# Side-chain swaps in a nanobody against ClpS

The target is the Clp protease adaptor ClpS from the Bacteroidota/Chlorobiota group.

Target sequence: MTQANKPASTEETLELEDVETSASEPWRVILYNDEDHTFEEVIAQLIKAIQCTREKASQLTFEVHHHGSAVVYEGEFDKALRVKAILEEIDLITEIKG

Starting nanobody, numbered sequentially rather than by an antibody scheme: QVQLQESGGGLVQPGGSLRLSCAASGFTFSDYYMSWVRQAPGEGREWVSSIEPDSGDAYYDDSVKGRFTIARDNVKNTLYLLMDSLKSDDTAVYYCTTIPPQPFSDPDDDVWGQGTQVTVSS

The two are predicted to dock like this:
Amino acid sequence: MTQANKPASTEETLELEDVETSASEPWRVILYNDEDHTFEEVIAQLIKAIQCTREKASQLTFEVHHHGSAVVYEGEFDKALRVKAILEEIDLITEIKG
Amino acid sequence: QVQLQESGGGLVQPGGSLRLSCAASGFTFSDYYMSWVRQAPGEGREWVSSIEPDSGDAYYDDSVKGRFTIARDNVKNTLYLLMDSLKSDDTAVYYCTTIPPQPFSDPDDDVWGQGTQVTVSS
């Protein structure tokens, strides 16, 4: 994916910012391991926050446990804020990095 | 006392297959999530796969999905990892580990086996 290239429309020629896509400077939401939640609680909240499959949420939860943290979202800042807020509804420990 | 013992590692050519086993004792095996984690020389620990208690639903790191299969036998208290299409990047010591059904723990406090070496080289 050249990230800049996929609607082949005249707007592509107007988008000088193709090199400035969110893929070049994505905002990341990082979820940290804690000892206060079960795997099922974390999985359910991830599904709510990032609207992913249970398979992806489970994968991320095992990564968080075994690695201490995982990036659970990359993208726009406004969405990153919403993801962080939803995760923190149950007191999960998160951080946004840009 | 909780014990995990891995076996089944060895030397294999690229494209080959191995089956790892992890014999478990000293706890109610069927209540626990089980994981395989690997560590290559000079690297940190890398999560490979996990399997849920009861349901047996399995989850994989993207690097092994489609090539590895995790399975559990709650009657024999044994965890398995079937590894197909092995690559040199799969070379590592493979550990099985428990994750209690309680809240998350520090992974250094999980129960770990001694590991079994898998070496993929031509």
């Amino acid at each position: 994916m050249t990230q800049a290239n996929k609607p082949a429309s005249t707007e592509e020629t107007l988008e000088l910012e193709d090199v400035e896509t969110s893929a070049s400077e994505p905002w990341r939401v990082i979820l940290y391991n804690d000892e206060d939640h079960t795997f099922e609680e974390v999985i359910a909240q991830l599904i709510k926050a990032i609207q992913c499959t249970r398979e992806k949420a489970s994968q991320l939860t095992f990564e968080v446990h075994h690695h201490g943290s995982a990036v659970v979202y990359e993208g726009e800042f406004d969405k990153a804020l919403r993801v962080k807020a939803i995760l923190e509804e149950i007191d999960l420990i998160t951080e946004i990095k840009g | 006392q909780v014990q995990l013992q891995e076996s089944g590692g060895g030397l294999v050519q690229p494209g080959g297959s191995l089956r790892l086993s992890c014999a478990a004792s000293g706890f109610t095996f069927s209540d626990y999530y089980m994981s395989w984690v690997r560590q290559a020389p000079g690297e940190g620990r890398e999560w490979v796969s996990s399997i849920e208690p009861d349901s047996g639903d399995a989850y994989y790191d993207d690097s092994v999905k489609g090539r590895f299969t995790i399975a559990r036998d709650n009657v024999k208290n044994t965890l398995y990892l079937l590894m197909d299409s092995l690559k040199s990047d799969d070379t590592a010591v493979y550990y099985c580990t428990t994750i209690p059904p309680q809240p998350f723990s520090d992974p250094d406090d999980d129960v770990w086996g001694q590991g079994t070496q898998v070496t993929v080289s031509s």

All structures and binding effects described here are predicted by computation, not measured in the laboratory.

## D110→L

The first mutant places leucine at D110, a residue in the binder's CDR3 that hydrogen-bonds to target H65. With D110→L, the nanobody is predicted to rank below the starting design as a binder. The complex cannot be modelled reliably, so the new contacts are unknown. Leucine's side chain cannot form hydrogen bonds, which may account for the loss, and D110 stays.

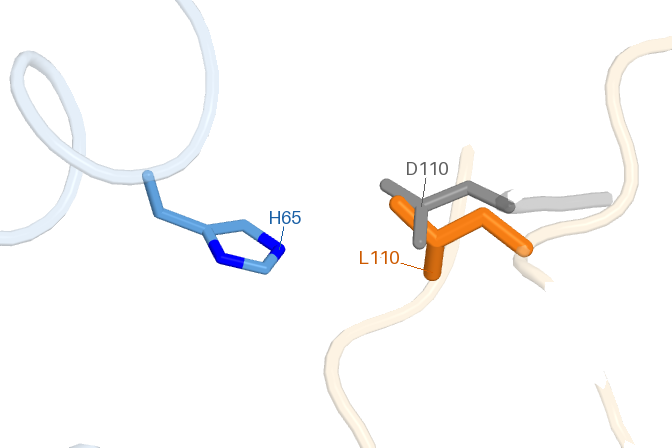
D110→L beside target H65, with the old side chain in gray, the new one in orange and the target in blue. The close-ups each come from a single predicted structure, whose polar contacts are dashed; the description keeps to bonds found in a majority of the models.

## Y59→L

In the binder's CDR2, Y59 rests against target E55, S58 and F62. The Y59→L mutant is expected to be less able to bind ClpS than the starting design. No dependable binding geometry emerges for it. A branched, wholly nonpolar side chain may be a poor match for this partly polar helix face, and tyrosine is retained.

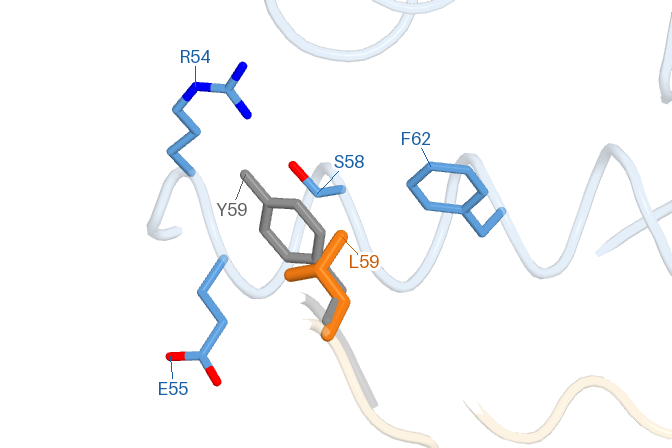
Y59→L with target R54, E55, S58 and F62.

## D106→E

Binder D106, in CDR3, uses its backbone to hydrogen-bond to target E35. The computed reading of D106→E is that it probably makes no real difference to affinity. Glutamate lies against E35, bringing like charges together. Elsewhere, binder D110 gains packing against target H65, while binder Y33 loses it against target F39. Added contact and repulsion may cancel, and the swap is not kept.

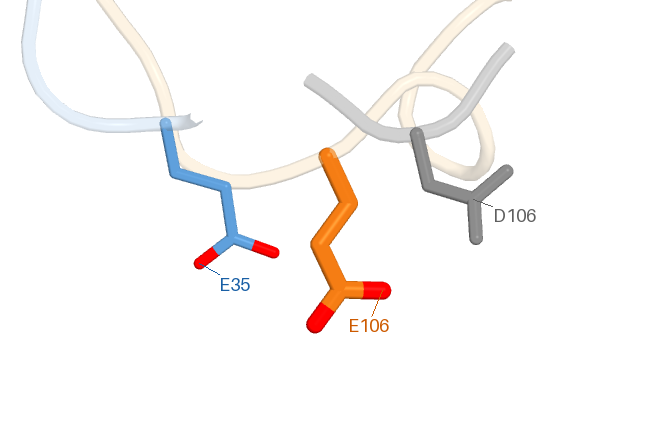
D106→E beside target E35.

## P53→A

Binder P53, in CDR2, has no consistent contact with ClpS. Upon P53→A, the complex is predicted to form as readily as with the starting design. Alanine also stays clear of the target, which probably explains the indifference, although binder P103 loses its packing against target D36 and binder D106 approaches the like charge of target E35. The starting design remains the best so far.

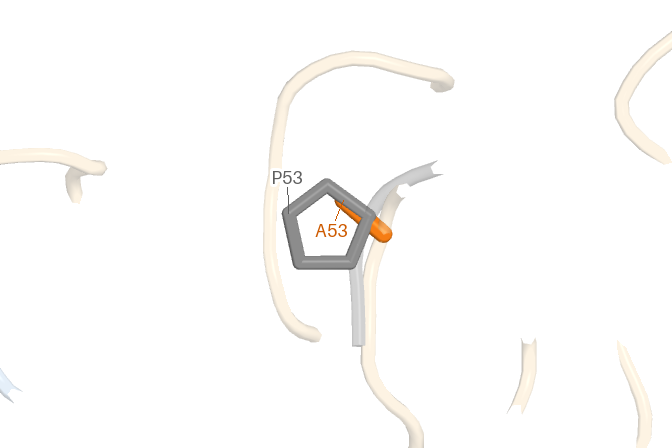
P53→A, with no target residue near enough to be drawn.

## Q102→G

Binder Q102 lies in CDR3 and makes no lasting contact with the target. Q102→G yields a binder that is modelled to grip ClpS more firmly than the starting design. Glycine only grazes target T38, and binder P103 loses its packing against target H37, so the contacts do not explain the gain. Glycine may allow a more favorable backbone conformation in the loop. G102 is carried forward.

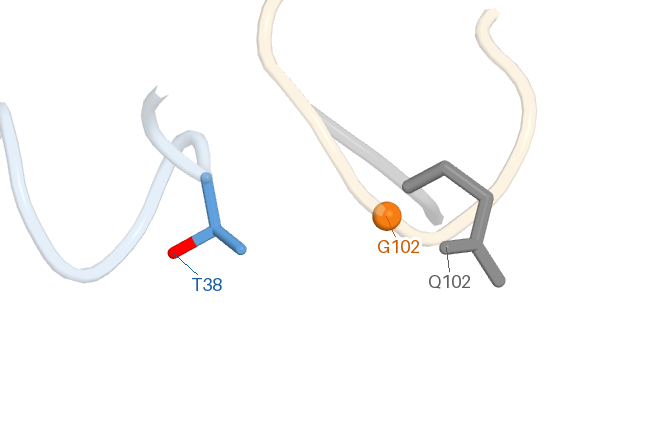
Q102→G beside target T38.

## F104→L

In the G102 design, CDR3 residue F104 lies against target F39, V42, T61 and H65, and shares a main-chain hydrogen bond with target H37. With F104→L, the binder is predicted to rank alongside the best design so far. Leucine keeps only the H37 bond and the F39 contact, while the backbone of binder D106 gains a bond to target E35. The ring's wider packing apparently brings little net benefit. The swap is not adopted.

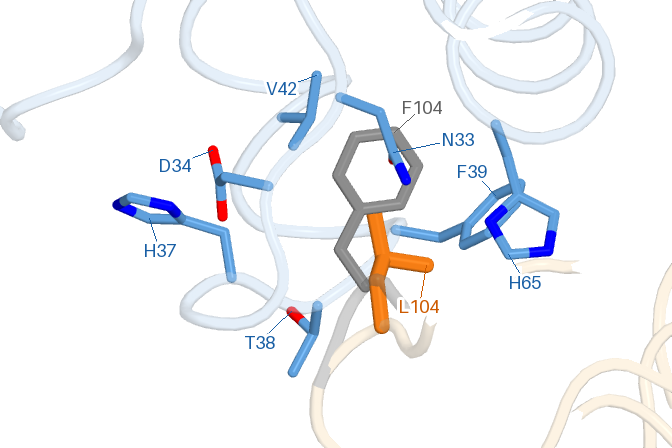
F104→L among target N33, D34, H37, T38, F39, V42 and H65.

## Y59→H

Histidine next replaces binder Y59, whose ring covers target E55, S58 and F62. The Y59→H mutant is expected to be just as able to bind as the best design so far. Histidine preserves that packing and adds a hydrogen bond to E55, but binder K65 loses its salt bridge to the same glutamate. One polar interaction seems to be traded for another, and Y59 stays.

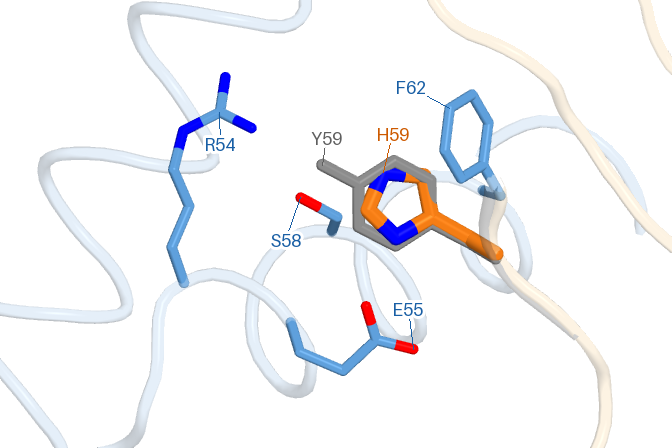
Y59→H with target R54, E55, S58 and F62.

## P103→R + F104→N

Two neighbors in the binder's CDR3 change together. P103 only brushes target E35, H37 and T38, whereas F104 contacts target F39, V42, T61 and H65 and pairs its backbone with that of H37. The computed verdict on P103→R + F104→N is a probable gain in affinity over the best design so far.

Arginine lies along target E35 and D36 and hydrogen-bonds to the D36 backbone. Asparagine retains the H37 bond and F39 contact, and adds hydrogen bonds to target N33, H65 and the backbone of D34. The backbone of binder D106 also bonds to target E35. A positive side chain plausibly suits this acidic loop, and a small amide can both donate and accept hydrogen bonds there. This mutant alone cannot divide the credit, and both swaps are carried forward.

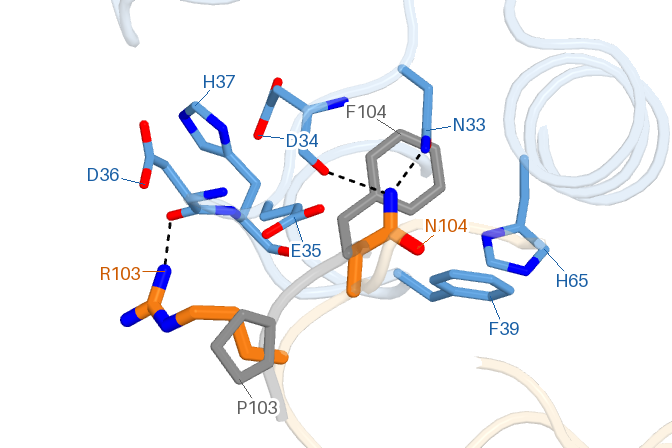
P103→R + F104→N with target N33 through H37, F39 and H65.

## R103→A

This swap truncates binder R103, which rests on target E35 and D36 and bonds to the D36 backbone. Upon R103→A, the complex is predicted to form less readily than with the best design so far. Alanine merely skims target E35, H37 and T38. Because binder N104 is unchanged, the result suggests that arginine contributes in its own right, through reach, hydrogen bonding or charge. R103 is kept.

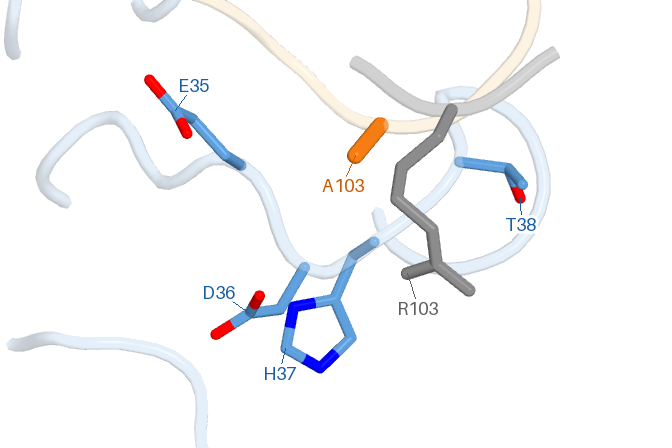
R103→A with target E35, D36, H37 and T38.

## G102→L

Binder G102 makes only glancing contact with target T38 and F39. G102→L yields a binder expected to hold ClpS less firmly than the best design so far. Leucine gains no real packing, scarcely reaching T38, and binder R103 no longer lies against target D36. Since glycine is also favored over glutamine, this position probably benefits from small size or backbone freedom. G102 remains.

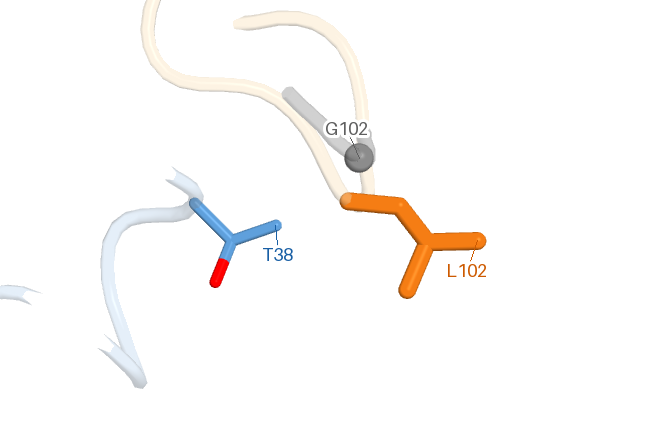
G102→L beside target T38.

## A58→T + R103→S

Binder A58, in CDR2, has no stable target contact, while binder R103 engages target E35 and D36. With A58→T + R103→S, predicted binding falls below that of the best design so far. Threonine finds no steady partner, and serine only brushes target E35, H37 and T38. Losing arginine is the likelier cause, given the alanine result, but the effect of T58 is not isolated. Neither swap is kept.

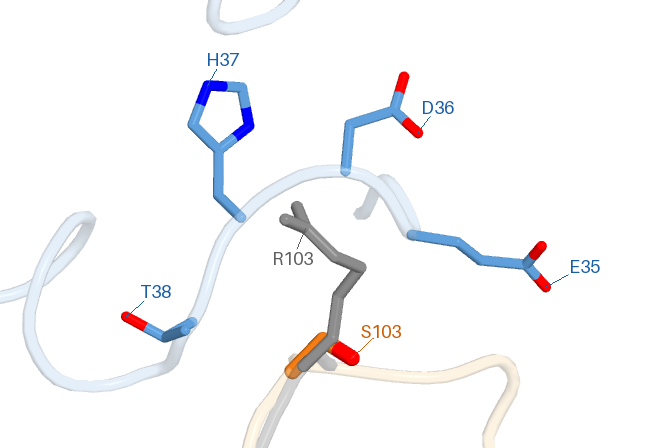
R103→S with target E35, D36, H37 and T38.

## Y59→N

Asparagine replaces the ring of binder Y59 at its contact with target E55, S58 and F62. The Y59→N mutant is predicted to bind about as well as the best design so far. Asparagine hydrogen-bonds to the E55 backbone and touches target S58, Q59 and F62. Tyrosine, histidine and asparagine all offer a flat group with hydrogen-bonding ability, which may be what leucine lacks. Y59 stays in place.

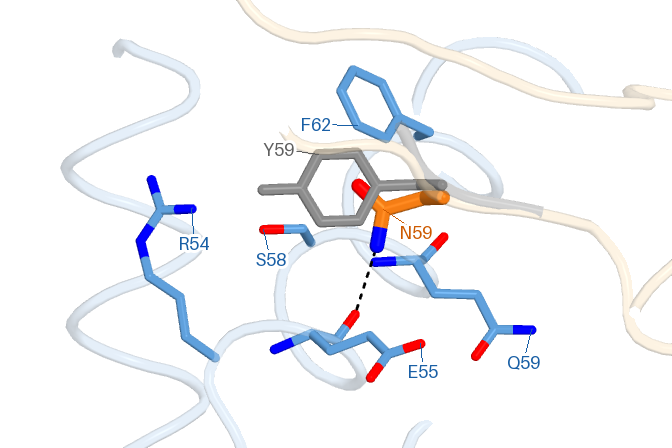
Y59→N with target R54, E55, S58, Q59 and F62.

## N104→Y

Binder N104 hydrogen-bonds to target N33 and H65 and to the backbones of D34 and H37, and it touches F39. For N104→Y, the prediction is a probable loss in affinity against the best design so far. Tyrosine keeps the N33 and H37 bonds and packs broadly against target N33, D34, H37, T38, F39 and H65. However, the bonds to D34 and H65 disappear, as does that between binder D106 and target E35. Extra packing seems not to repay these losses, so N104 is retained.

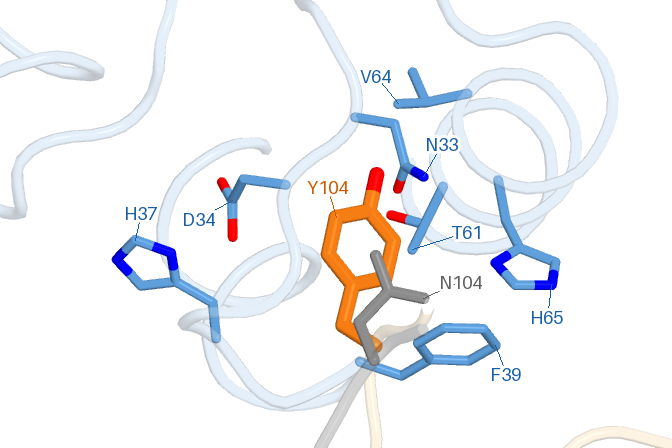
N104→Y among target N33, D34, H37, F39, T61, V64 and H65.

## D106→W

Binder D106 bonds through its backbone to target E35 but also holds a negative charge close to it. Upon D106→W, the complex is computed to form more readily than with the best design so far. Tryptophan lies against target N33 and D34 and hydrogen-bonds to E35. Binder P107 gains contact with target H66, and binder D109 is no longer close to E35. Because glutamate brings no benefit here, relief of repulsion and the indole's broad surface are both plausible causes. W106 is carried forward.

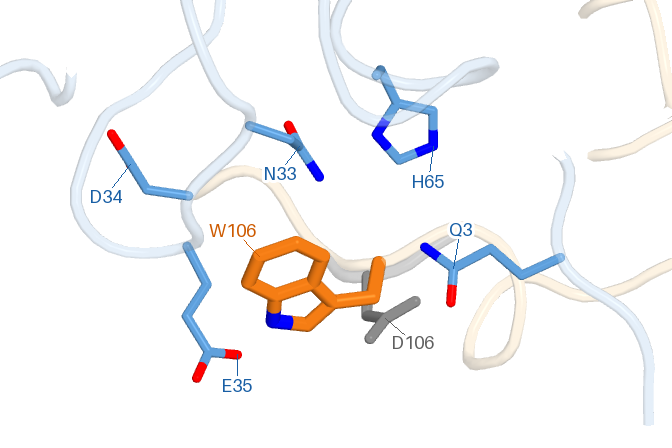
D106→W with target Q3, N33, D34, E35 and H65.

## S35→G + T97→R

Binder S35, in CDR1, touches and hydrogen-bonds to target H66, which binder T97, at the base of CDR3, only just reaches. S35→G + T97→R yields a binder predicted to grip ClpS far less firmly than the best design so far. No trustworthy model of the complex is obtained. Glycine removes a hydrogen-bonding hydroxyl and arginine may crowd H66, but these effects cannot be separated. Both swaps are discarded.

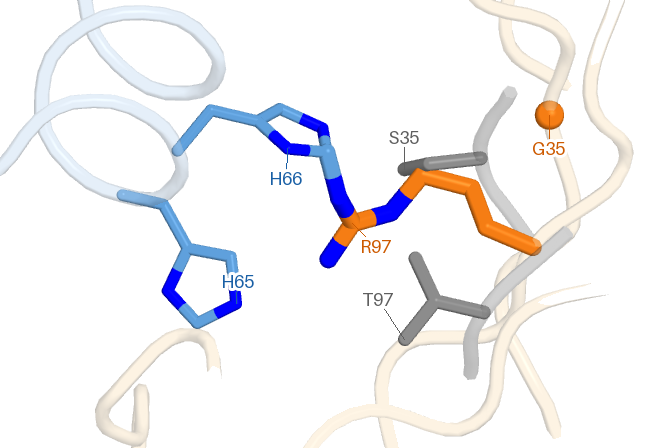
S35→G + T97→R beside target H65 and H66.

## N104→H

Histidine now replaces binder N104, which bonds to target N33, D34, H37 and H65. With N104→H, the binder is expected to rank below the best design so far. Histidine keeps the N33 and H37 bonds and rests against target T38 and F39, but loses the bonds to D34 and H65. Polarity alone appears insufficient, perhaps because the ring cannot reproduce the amide's geometry. The swap is dropped.

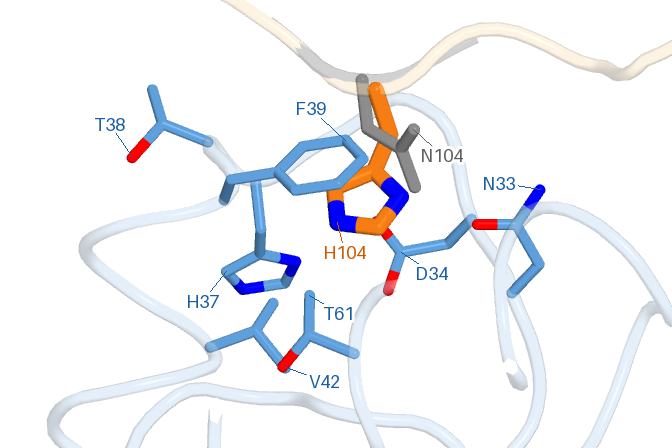
N104→H among target N33, D34, H37, T38, F39, V42 and T61.

## N104→F

This swap restores the original phenylalanine in place of binder N104, whose amide bonds to target N33, D34 and H65. The computed reading of N104→F is a probable large loss in affinity relative to the best design so far. The ring contacts target D34, T38, F39, V42 and T61, and binder I99 gains contact with target H66, yet the only hydrogen bond left at position 104 is the main-chain one to target H37. In this loop, the amide's bonds appear to outweigh nonpolar packing, and N104 stays.

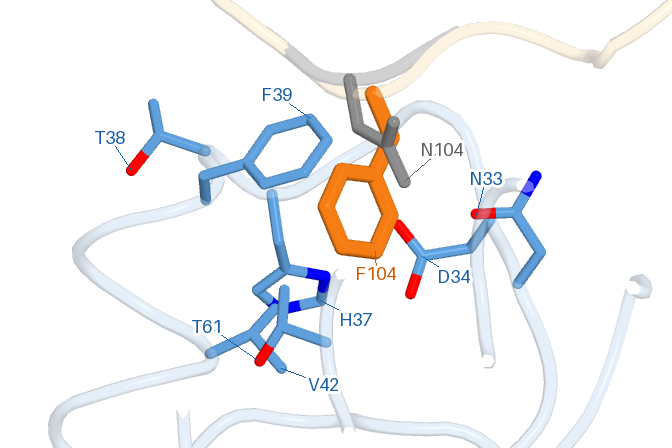
N104→F among target N33, D34, H37, T38, F39, V42 and T61.

## N104→S + W106→R

Binder N104 links target N33, D34 and H37 with H65, while binder W106 covers N33 and D34 and bonds to target E35. Upon N104→S + W106→R, the complex is predicted to form less readily than with the best design so far. Serine keeps asparagine's contacts except the H65 bond. Arginine only lies against E35, and binder D109 again approaches that like charge. Either swap could be responsible, and the added positive charge does not appear to compensate. Neither is kept.

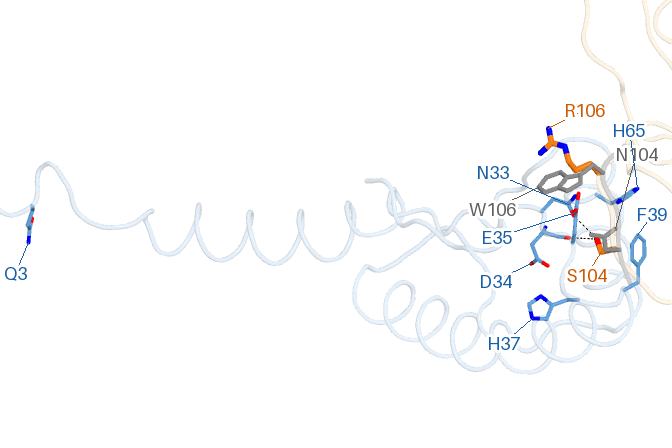
N104→S + W106→R with target Q3, N33, D34, E35, H37, F39 and H65.

## Q102→G + P103→R + F104→N + D106→W

The best design overall carries these four CDR3 swaps. It is predicted to bind far better than the starting nanobody, although confidence in its modelled interface is only moderate.

Final sequence: QVQLQESGGGLVQPGGSLRLSCAASGFTFSDYYMSWVRQAPGEGREWVSSIEPDSGDAYYDDSVKGRFTIARDNVKNTLYLLMDSLKSDDTAVYYCTTIPPGRNSWPDDDVWGQGTQVTVSS

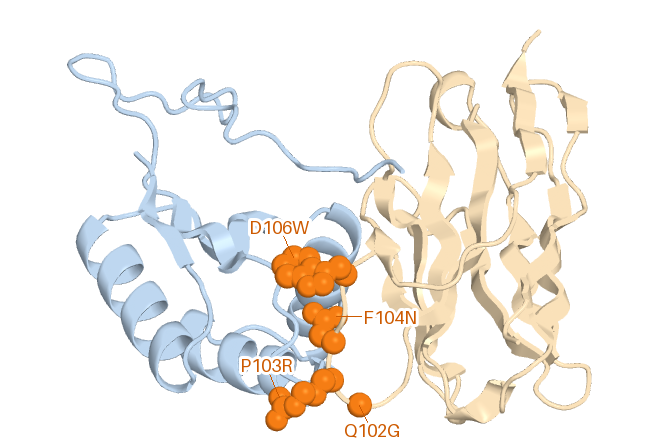
The whole final complex, with ClpS in pale blue, the binder in pale orange and the side chains that differ from the start as orange spheres.

The predictions favor a binder whose CDR3 complements the acidic target loop from N33 to H37. They prefer glycine at binder position 102, a long, positive arginine at 103 reaching target D36, and tryptophan rather than an acid at 106, over target N33 and D34. At 104 they favor asparagine, whose compact amide bridges that loop and target H65. Aromatic replacements for it lower predicted binding even when they pack more widely.

On the target's helices, the predictions favor preserving the starting contacts. Binder Y33, W47, S50 and I99 supply packing around target F39 and F62, and binder E52 and K65 form salt bridges to target R54 and E55, though none of these is tested by a swap. Binder position 59 accepts tyrosine, histidine or asparagine, all flat and able to hydrogen-bond, and D110 is best left to pair with target H65. The changes the predictions disfavor are leucine at binder positions 59, 102 or 110, a short side chain at 103, serine at 104 combined with arginine at 106, and especially phenylalanine in place of N104 or S35→G + T97→R beside target H66.